Reading a Binder for a DUF6455 Family Protein, One Swap at a Time

The target is a DUF6455 family protein from Sulfitobacter sediminilitoris, and the binder is a small designed protein.

Target sequence: MGPSMSEDWIRRFDERMALWRSMRSVTGAELAYGRHSKDVQEDIRKGIITCHECSATRACRLWLADAAQGTPPPFFCPNRERFIRLSEMASVH

Starting binder sequence: QQEEEEEEEERKFLIEELKELLKIFRKFLREAPQKMSEEELREIMRIIARRLVRRALGLPLSEEEIEEILDEVMEALEQ

Folding the sequences together gives this model.
């Protein structure tokens, strides 16, 4: 029994969201519990869309498998500058 | 009181961000090679909305609020 088209789409969405979360965690781009500025919320929205459209997901998974916590984002990542920006904001805590 | 006002403004802005995300995903789904009915599209959009609310935005919305947002997003014109 193969998955339906909707199941395939949702699986792809879930994979991209998992990569987004993992990259934020590894790169230190998760902000502390609390409120986010409008700029941060906009960056989160744009970052989610960028990961959904990303063509480098295999490289992302392989990089994440070996990355140490606190590692800067890889050069292939289309969200690289966004993760750098968010991690700088998170370090204020 | 100031804290409550900031929470309401953050919530309003997060709802607008959710709407924008949903409009973008609606476009992705309609541009997909395989066509789907409007009913199928809405069902997928509901699942996406729940996941964004719970897993990405941390926005505490009820199911009724999610349905209201979906109604607005699905009726919005694409220009």
């Amino acid at each position: 029994m193969g998955p339906s088209m909707s199941e395939d789409w949702i699986r792809r969405f879930d994979e991209r969201m998992a990569l987004w979360r993992s990259m934020r965690s590894v790169t230190g781009a998760e902000l502390a519990y609390g409120r986010h500025s409008k700029d941060v919320q906009e960056d989160i929205r744009k970052g989610i869309i960028t990961c959904h459209e990303c063509s480098a997901t295999r490289a992302c998974r392989l990089w994440l498998a070996d990355a140490a916590q606190g590692t800067p984002p890889p050069f292939f990542c289309p969200n690289r500058e966004r993760f750098i920006r968010l991690s700088e904001m998170a370090s204020v805590h | 009181q100031q804290e409550e006002e900031e929470e309401e403004e953050e919530r309003k802005f997060l709802i607008e961000e959710l709407k924008e995300l949903l409009k973008i995903f609606r476009k992705f789904l309609r541009e997909a090679p395989q066509k789907m009915s409007e009913e199928e599209l809405r069902e997928i959009m509901r699942i996406i909305a729940r996941r964004l609310v719970r897993r990405a935005l941390g926005l505490p919305l009820s199911e009724e609020e999610i349905e209201e947002i979906l109604d607005e997003v699905m009726e919005a014109l694409e220009q």

The structures here are computed, and each verdict comes from modelled interfaces, not from measured binding.

Problem: Binder Glu3 sits near the start of the first helix. What does E3Y do, trading a negative charge for a large aromatic ring?

Solution: The calculation sees essentially no change, so the incumbent stays. Neither Glu3 nor Tyr3 holds a steady target contact. Two salt bridges elsewhere disappear from the model, binder Glu10 to target Arg35 and binder Arg55 to target Asp14, yet the verdict hardly moves. These contacts don't explain why.

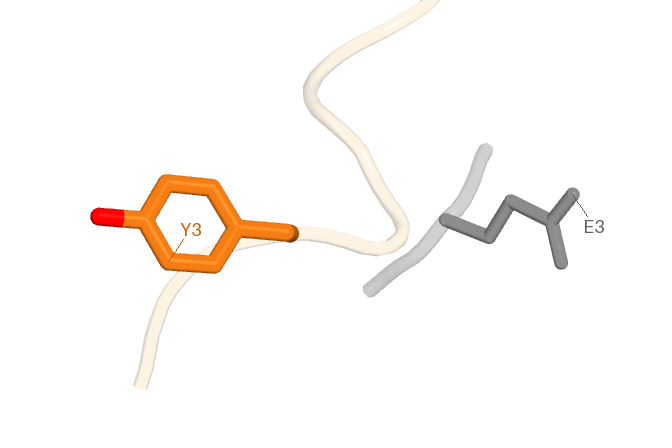
Close-up of E3Y, old side chain gray and new one orange, with no target residue (blue) near enough to be drawn. The close-ups each come from a single predicted structure, whose polar contacts are dashed; some don't hold up in repeat predictions, and the text doesn't count them.

Problem: Further along the same helix are Glu17 and Leu21. What happens with E17Y/L21Q, which removes a charge at one position and puts a polar group at the other?

Solution: The pair is predicted to weaken binding by a large margin, and the incumbent stays. Before, Glu17 lies against target Gln41 and forms a salt bridge with Arg45, while Leu21 covers Arg45, Ile48 and Ile49. Afterwards the model finds no reliable placement. Losing a charge partner and a greasy contact probably both hurt, but the step cannot divide the blame.

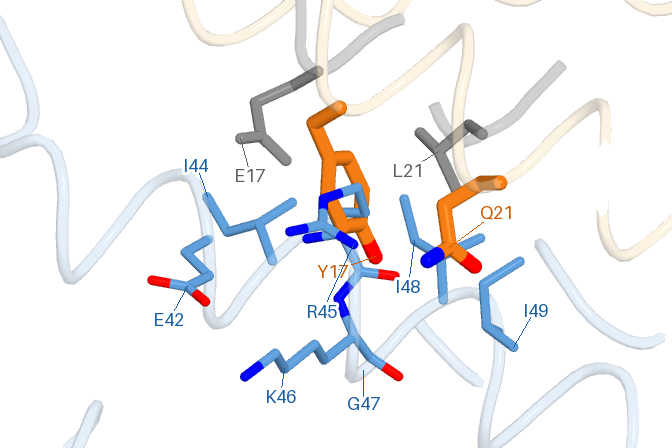
E17Y/L21Q laid onto the earlier design's pose, with target Glu42, Ile44, Arg45, Lys46, Gly47, Ile48 and Ile49.

Problem: Now E6L/E17R. One swap makes an acidic residue greasy; the other reverses a charge. Does the interface tolerate them?

Solution: This double swap is strongly disfavored by the calculation, so nothing is carried forward. In the incumbent, Glu6 pairs with target Arg35 and Glu17 with target Arg45. The variant's pose is too uncertain to read new contacts from. An arginine at 17 would likely repel Arg45, though E6L may contribute too.

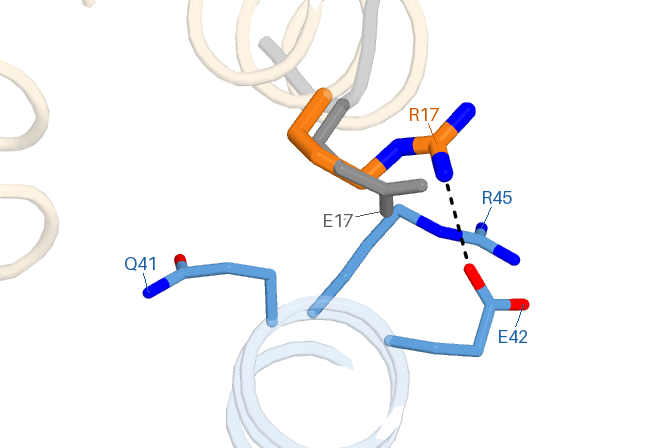
Close-up of E17R, with target Gln41, Glu42 and Arg45.

Problem: Phe25 lies in the middle of the first helix. F25L keeps the position greasy but removes the ring. Is greasiness enough?

Solution: It appears not to be: the swap is predicted to weaken binding greatly, and the incumbent stays. Phe25 touches target Trp9, Phe13, Ile48, Ile49 and His52, a broad set for one side chain. With Leu25 the model no longer commits to a pose. The likely reason is the loss of the aromatic ring's size.

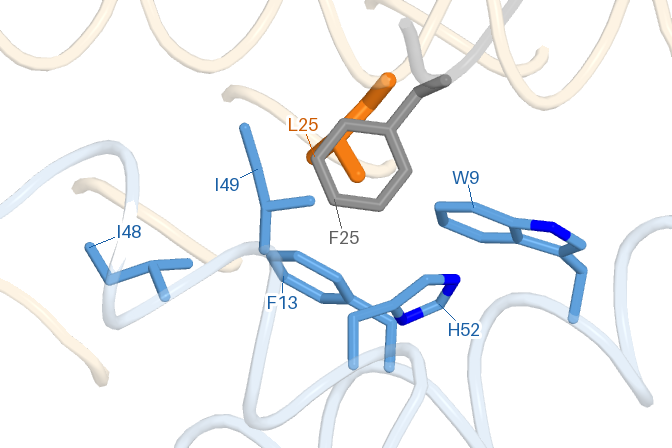
Close-up of F25L, with target Trp9, Phe13, Ile48, Ile49 and His52.

Problem: The same position gets a smaller greasy residue still, F25V. How does valine fare?

Solution: The calculation disfavors it heavily, and the incumbent keeps Phe25. The contacts at stake are the same five target residues, and once more no trustworthy arrangement emerges. Valine is probably too small to cover what phenylalanine covers.

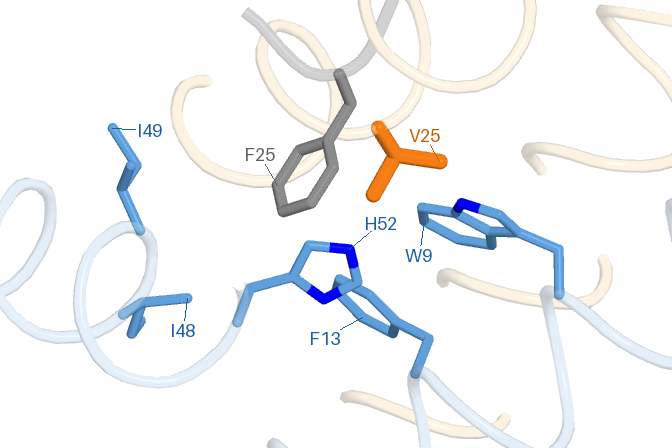
Close-up of F25V, with target Trp9, Phe13, Ile48, Ile49 and His52.

Problem: Back near the start of the first helix, E3D/E7W shortens one acidic side chain and replaces another with a bulky aromatic. Can a tryptophan here find something to hold?

Solution: Predicted binding stays about level, and the incumbent is kept. Neither position has a steady target contact before the step, and neither gains one. A large ring offers little, it seems, where it has no lasting partner.

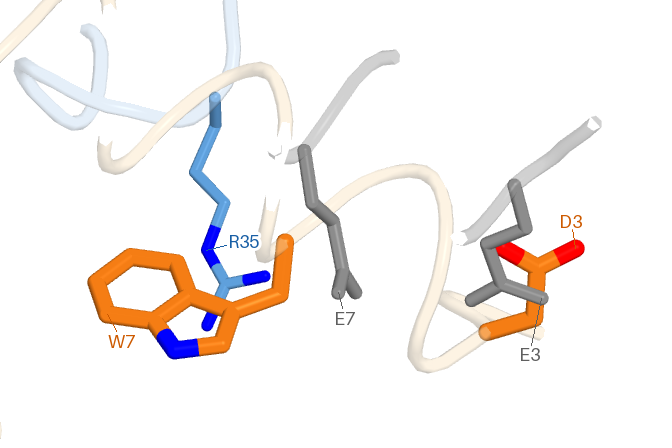
Close-up of E7W and E3D, with target Arg35.

Problem: Leu29 is near the end of the first helix. L29F supplies a larger, aromatic side chain. Is bigger better?

Solution: Not by this calculation, which disfavors the swap plainly; the incumbent stays. Leu29 rests against target Trp9. With Phe29, the modelled pose loses its confidence, so the new contacts can't be read. Phenylalanine may simply be too large for the space leucine occupies.

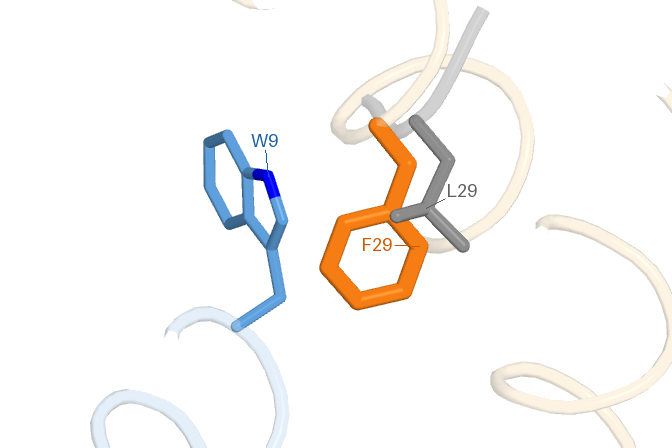
Close-up of L29F, with target Trp9.

Problem: Gly58 is in the loop after the second helix and has no side chain to offer. What does G58I do?

Solution: This swap is predicted to strengthen binding, and the design carrying Ile58 becomes the incumbent. Glycine makes no steady target contact, and isoleucine only grazes target Tyr33. That touch is too slight to account for the gain with any assurance.

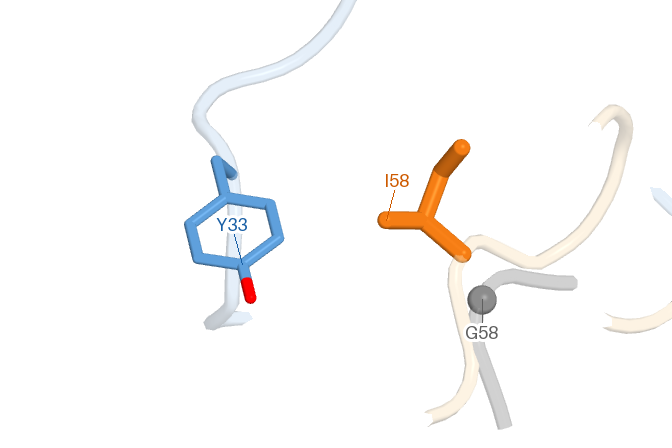
Close-up of G58I, with target Tyr33.

Problem: Glu20 is on the first helix. E20W exchanges its negative charge for the largest aromatic side chain. Does the added surface pay?

Solution: The calculation disfavors it, and the incumbent keeps Glu20. Glutamate has only a marginal contact with target Arg45, whereas Trp20 lies firmly against both Arg45 and Ile49. More contact, then, comes with a poorer verdict. Giving up a negative charge beside an arginine may be part of the cost.

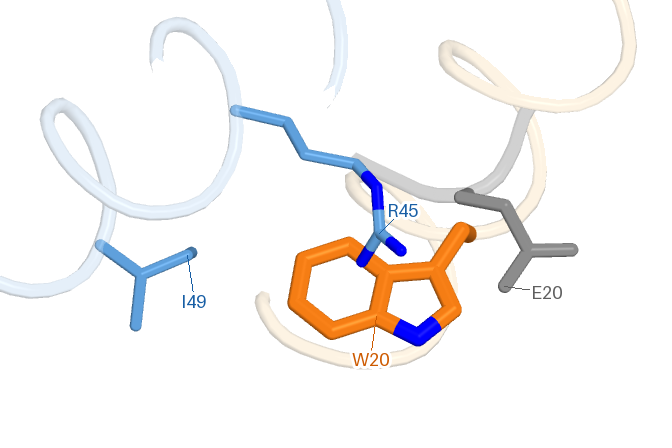
Close-up of E20W, with target Arg45 and Ile49.

Problem: Ile48 is in the middle of the second helix. What follows from I48Q, a polar side chain in place of a greasy one?

Solution: Binding is predicted to weaken severely, so the swap is dropped. Ile48 nestles against target Trp9 and Phe13, two aromatic residues. The model can't place the glutamine variant with confidence. A polar group is probably a poor match for such greasy neighbors.

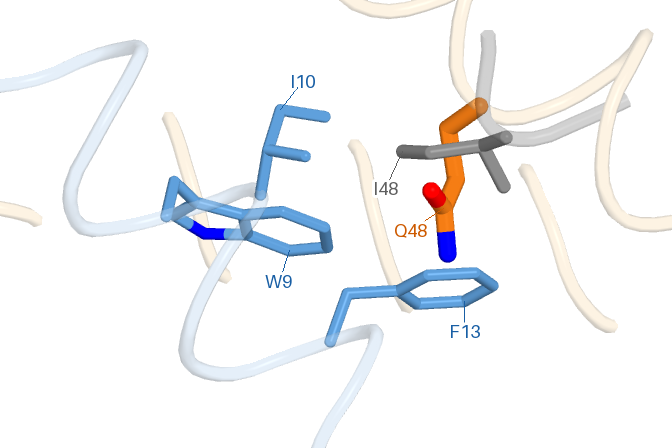
I48Q laid onto the earlier design's pose, with target Trp9, Ile10 and Phe13.

Problem: Ala56 is toward the end of the second helix. A56I enlarges a small greasy side chain. Is there room for it?

Solution: The calculation favors the swap, and Ile56 joins Ile58 in the new incumbent. Alanine has only faint contact with target Met17, Arg24 and Ile48. Isoleucine makes fuller contact with Met17, Arg21, Tyr33 and Ile48. A close approach between binder Arg55 and target Arg21, both positive, also disappears. The larger greasy surface is the likeliest source of the gain.

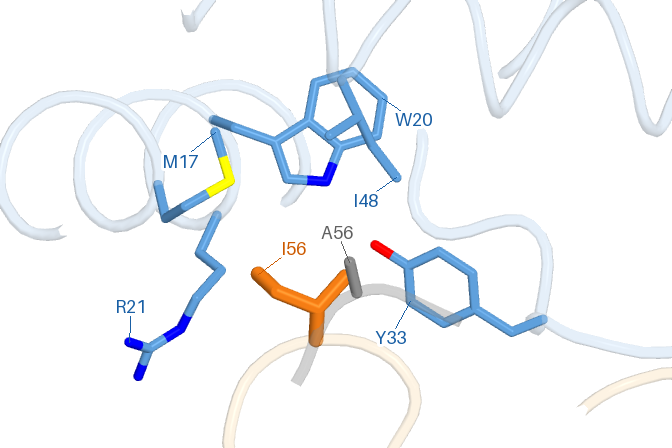
Close-up of A56I, with target Met17, Trp20, Arg21, Tyr33 and Ile48.

Problem: Two neighboring acids on the first helix change together in E16S/E17V. Can the helix spare both charges?

Solution: The pair is predicted to weaken binding drastically, and the incumbent stays. Ser16 gains a hydrogen bond to target Arg45, but Val17 keeps only a packing contact with that arginine, without Glu17's salt bridge. The whole pose shifts too: binder Leu21 loses Arg45 and Ile48, while Phe13 and Glu20 pick up new contacts. The lost salt bridge probably matters, although the two swaps aren't separated.

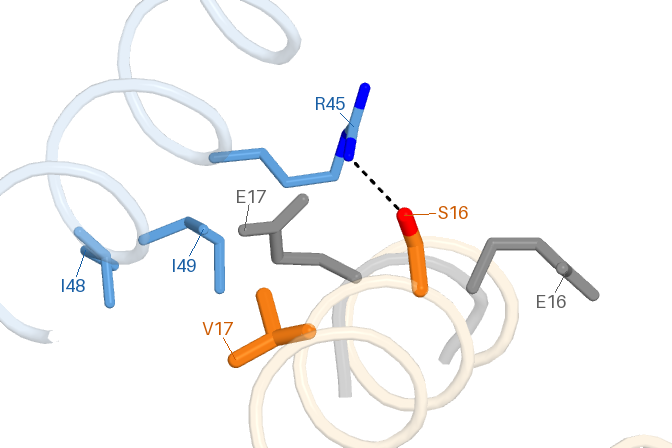
E17V and E16S, with the old binder laid onto the new pose and target Arg45, Ile48 and Ile49.

Problem: E20W returns, this time in a binder that also has Ile56 and Ile58. Does the new background alter the verdict?

Solution: Here the calculation rates it about even with the incumbent, which is retained. Glu20 already packs against target Arg45, and Trp20 keeps that contact while adding Ile49. The extra greasy contact perhaps offsets the lost charge, but it brings no clear advantage.

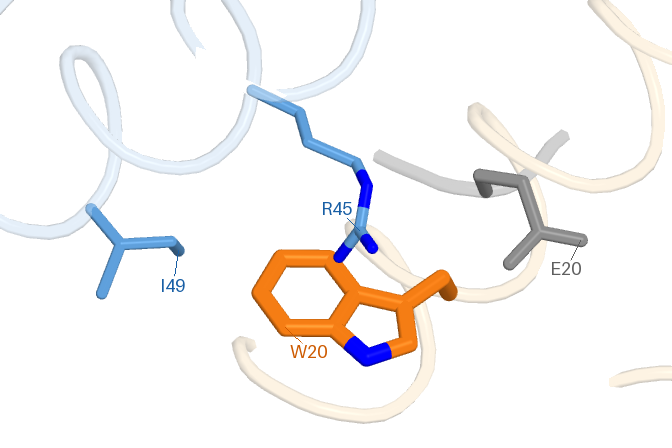
Close-up of E20W with Ile56 present, showing target Arg45 and Ile49.

Problem: The second helix receives I44M/I48L, two swaps that stay greasy but change shape. What does reshaping alone do?

Solution: Predicted binding is nearly unchanged, and the incumbent stays. Met44 extends the old contact with target Ser6 to Trp9 and Ile10. Leu48 keeps Phe13 and adds Trp9 and Ile10. Elsewhere, binder Met36 loses target Met5. The added contacts don't translate into a gain, and the pair alone can't show whether one swap offsets the other.

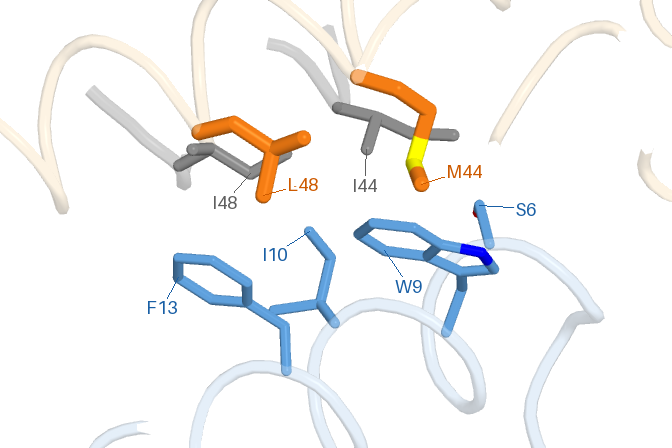
Close-up of I44M and I48L, with target Ser6, Trp9, Ile10 and Phe13.

Problem: Now I48L stands by itself, with Ile44 unchanged. Is leucine as good as isoleucine here?

Solution: Alone, the swap is predicted to weaken binding, so Ile48 remains. Yet Leu48 touches target Trp9, Ile10 and Phe13, where the incumbent's Ile48 packs only on Phe13. The contact list doesn't explain the loss; a difference in side-chain shape is one possibility.

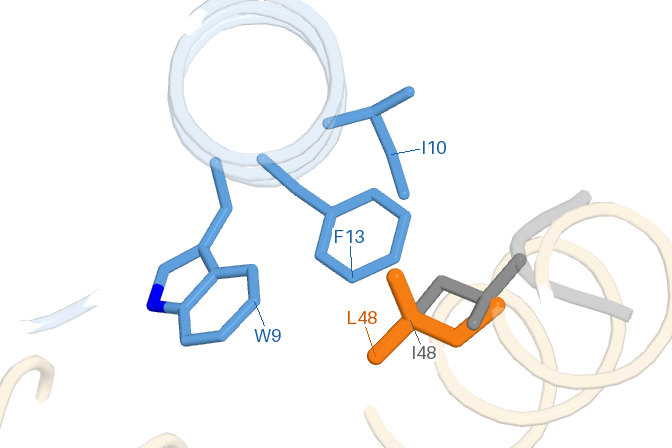
Close-up of I48L, with target Trp9, Ile10 and Phe13.

Problem: Arg51, on the second helix, is positively charged. What does R51Y do by putting a neutral aromatic there?

Solution: The calculation disfavors it very strongly, and Arg51 is kept. The arginine packs on target Phe13 and Asp14 and forms a salt bridge with Asp14. Tyr51 packs on Phe13 and Met17 and hydrogen-bonds to Arg21, but leaves Asp14 without that charge partner. Binder Arg55 loses its own salt bridge to Asp14 and comes close to the like-charged Arg21. Lost charge pairing is the likely cause.

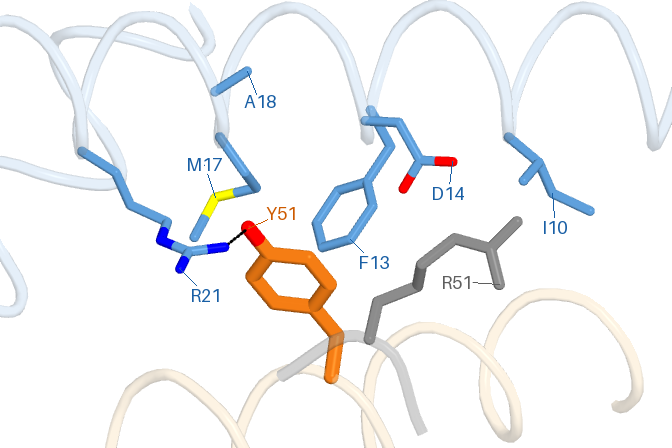
Close-up of R51Y, with target Ile10, Phe13, Asp14, Met17, Ala18 and Arg21.

Problem: E16S/I44M joins a small polar swap on the first helix to a longer greasy side chain on the second. How does the pair fare?

Solution: Together they are predicted to strengthen binding, and both go into the new incumbent. Ser16, like Glu16, has no steady target contact. Met44 reaches target Trp9 and Ile10 as well as Ser6, which may help. Some changes look unhelpful: Glu17 now comes near the like-charged Glu42, and two contacts elsewhere are lost. The gain belongs to the pair, not provably to either swap.

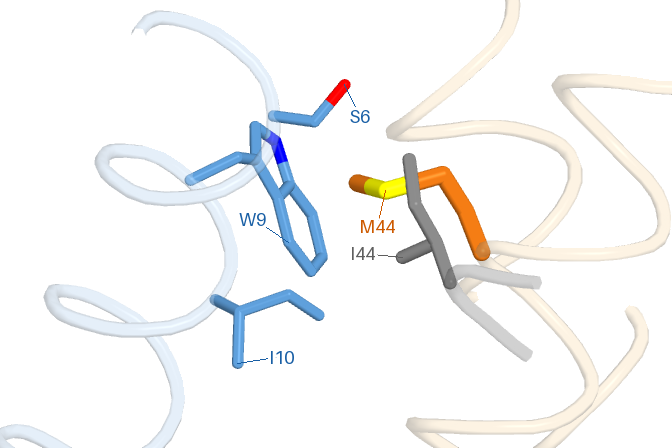
Close-up of I44M, with target Ser6, Trp9 and Ile10.

Problem: L21V/I24M trims one greasy side chain on the first helix and lengthens another. Does the trade balance?

Solution: It doesn't, according to the calculation, which disfavors the pair; the incumbent stays. Val21 keeps target Arg45 but loses Ile48 and Ile49, while Met24 still packs on Ile49, as Ile24 does. The shorter reach of valine is a reasonable suspect, though I24M isn't tested apart from it.

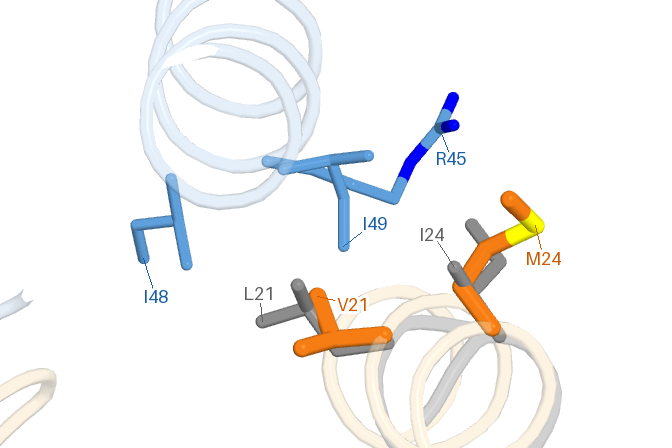
Close-up of L21V and I24M, with target Arg45, Ile48 and Ile49.

Problem: E20W is tried on the incumbent that has Ser16, Met44, Ile56 and Ile58. Is tryptophan welcome in this setting?

Solution: The swap is predicted to weaken binding, so Glu20 stays. Trp20 again adds target Ile49 to Arg45, and the close approach of Glu17 to Glu42 is relieved. Against that, binder Phe25 loses its contact with Ile48. That loss may contribute, since Phe25 is a broad greasy contact.

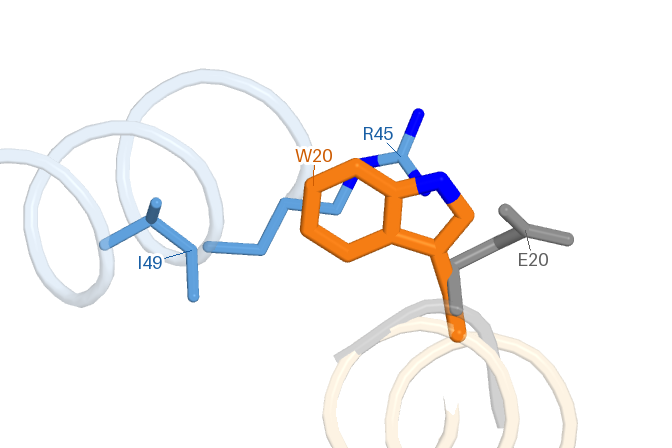
Close-up of E20W with Ser16 and Met44 present, showing target Arg45 and Ile49.

The best design overall is the incumbent with E16S, I44M, A56I and G58I, predicted to bind far better than the starting binder.

Final binder sequence: QQEEEEEEEERKFLISELKELLKIFRKFLREAPQKMSEEELREMMRIIARRLVRRILILPLSEEEIEEILDEVMEALEQ

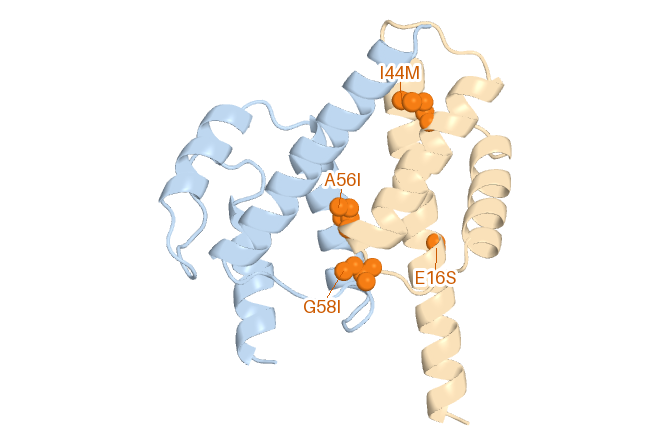
The whole final complex, target pale blue and binder pale orange, with the side chains that differ from the start as orange spheres.

What does this target want from a binder? The predictions favor a greasy core flanked by well-placed charges. At the center, Phe25 covers target Trp9, Phe13, Ile48, Ile49 and His52, and both smaller greasy replacements fare far worse. Ile48 should stay greasy, and isoleucine is preferred to leucine when the two are compared directly. Leucine is favored over phenylalanine at 29. Leucine also looks sound at 21, though its replacements are tried only alongside other swaps.

Around that core, Arg51 answers target Asp14, and a tyrosine is a poor substitute. Glu17 answers target Arg45; every step that replaces it fares far worse, but always with a second swap. Glu20 is best left alone, since tryptophan there ranges from neutral to unfavorable.

Growth helps in selected places. Isoleucine is favored at 56, where it meets Met17, Arg21 and Ile48, and at 58, where the reason is unclear. Methionine at 44 is promising, but its gain comes together with E16S. Positions 3 and 7 offer little leverage in the swaps tried.

The predictions advise against shrinking Phe25, placing a polar group at 48, or removing the charge at 51. They also caution against counting contacts as proof: E20W and I48L both add contacts without improving the predicted result.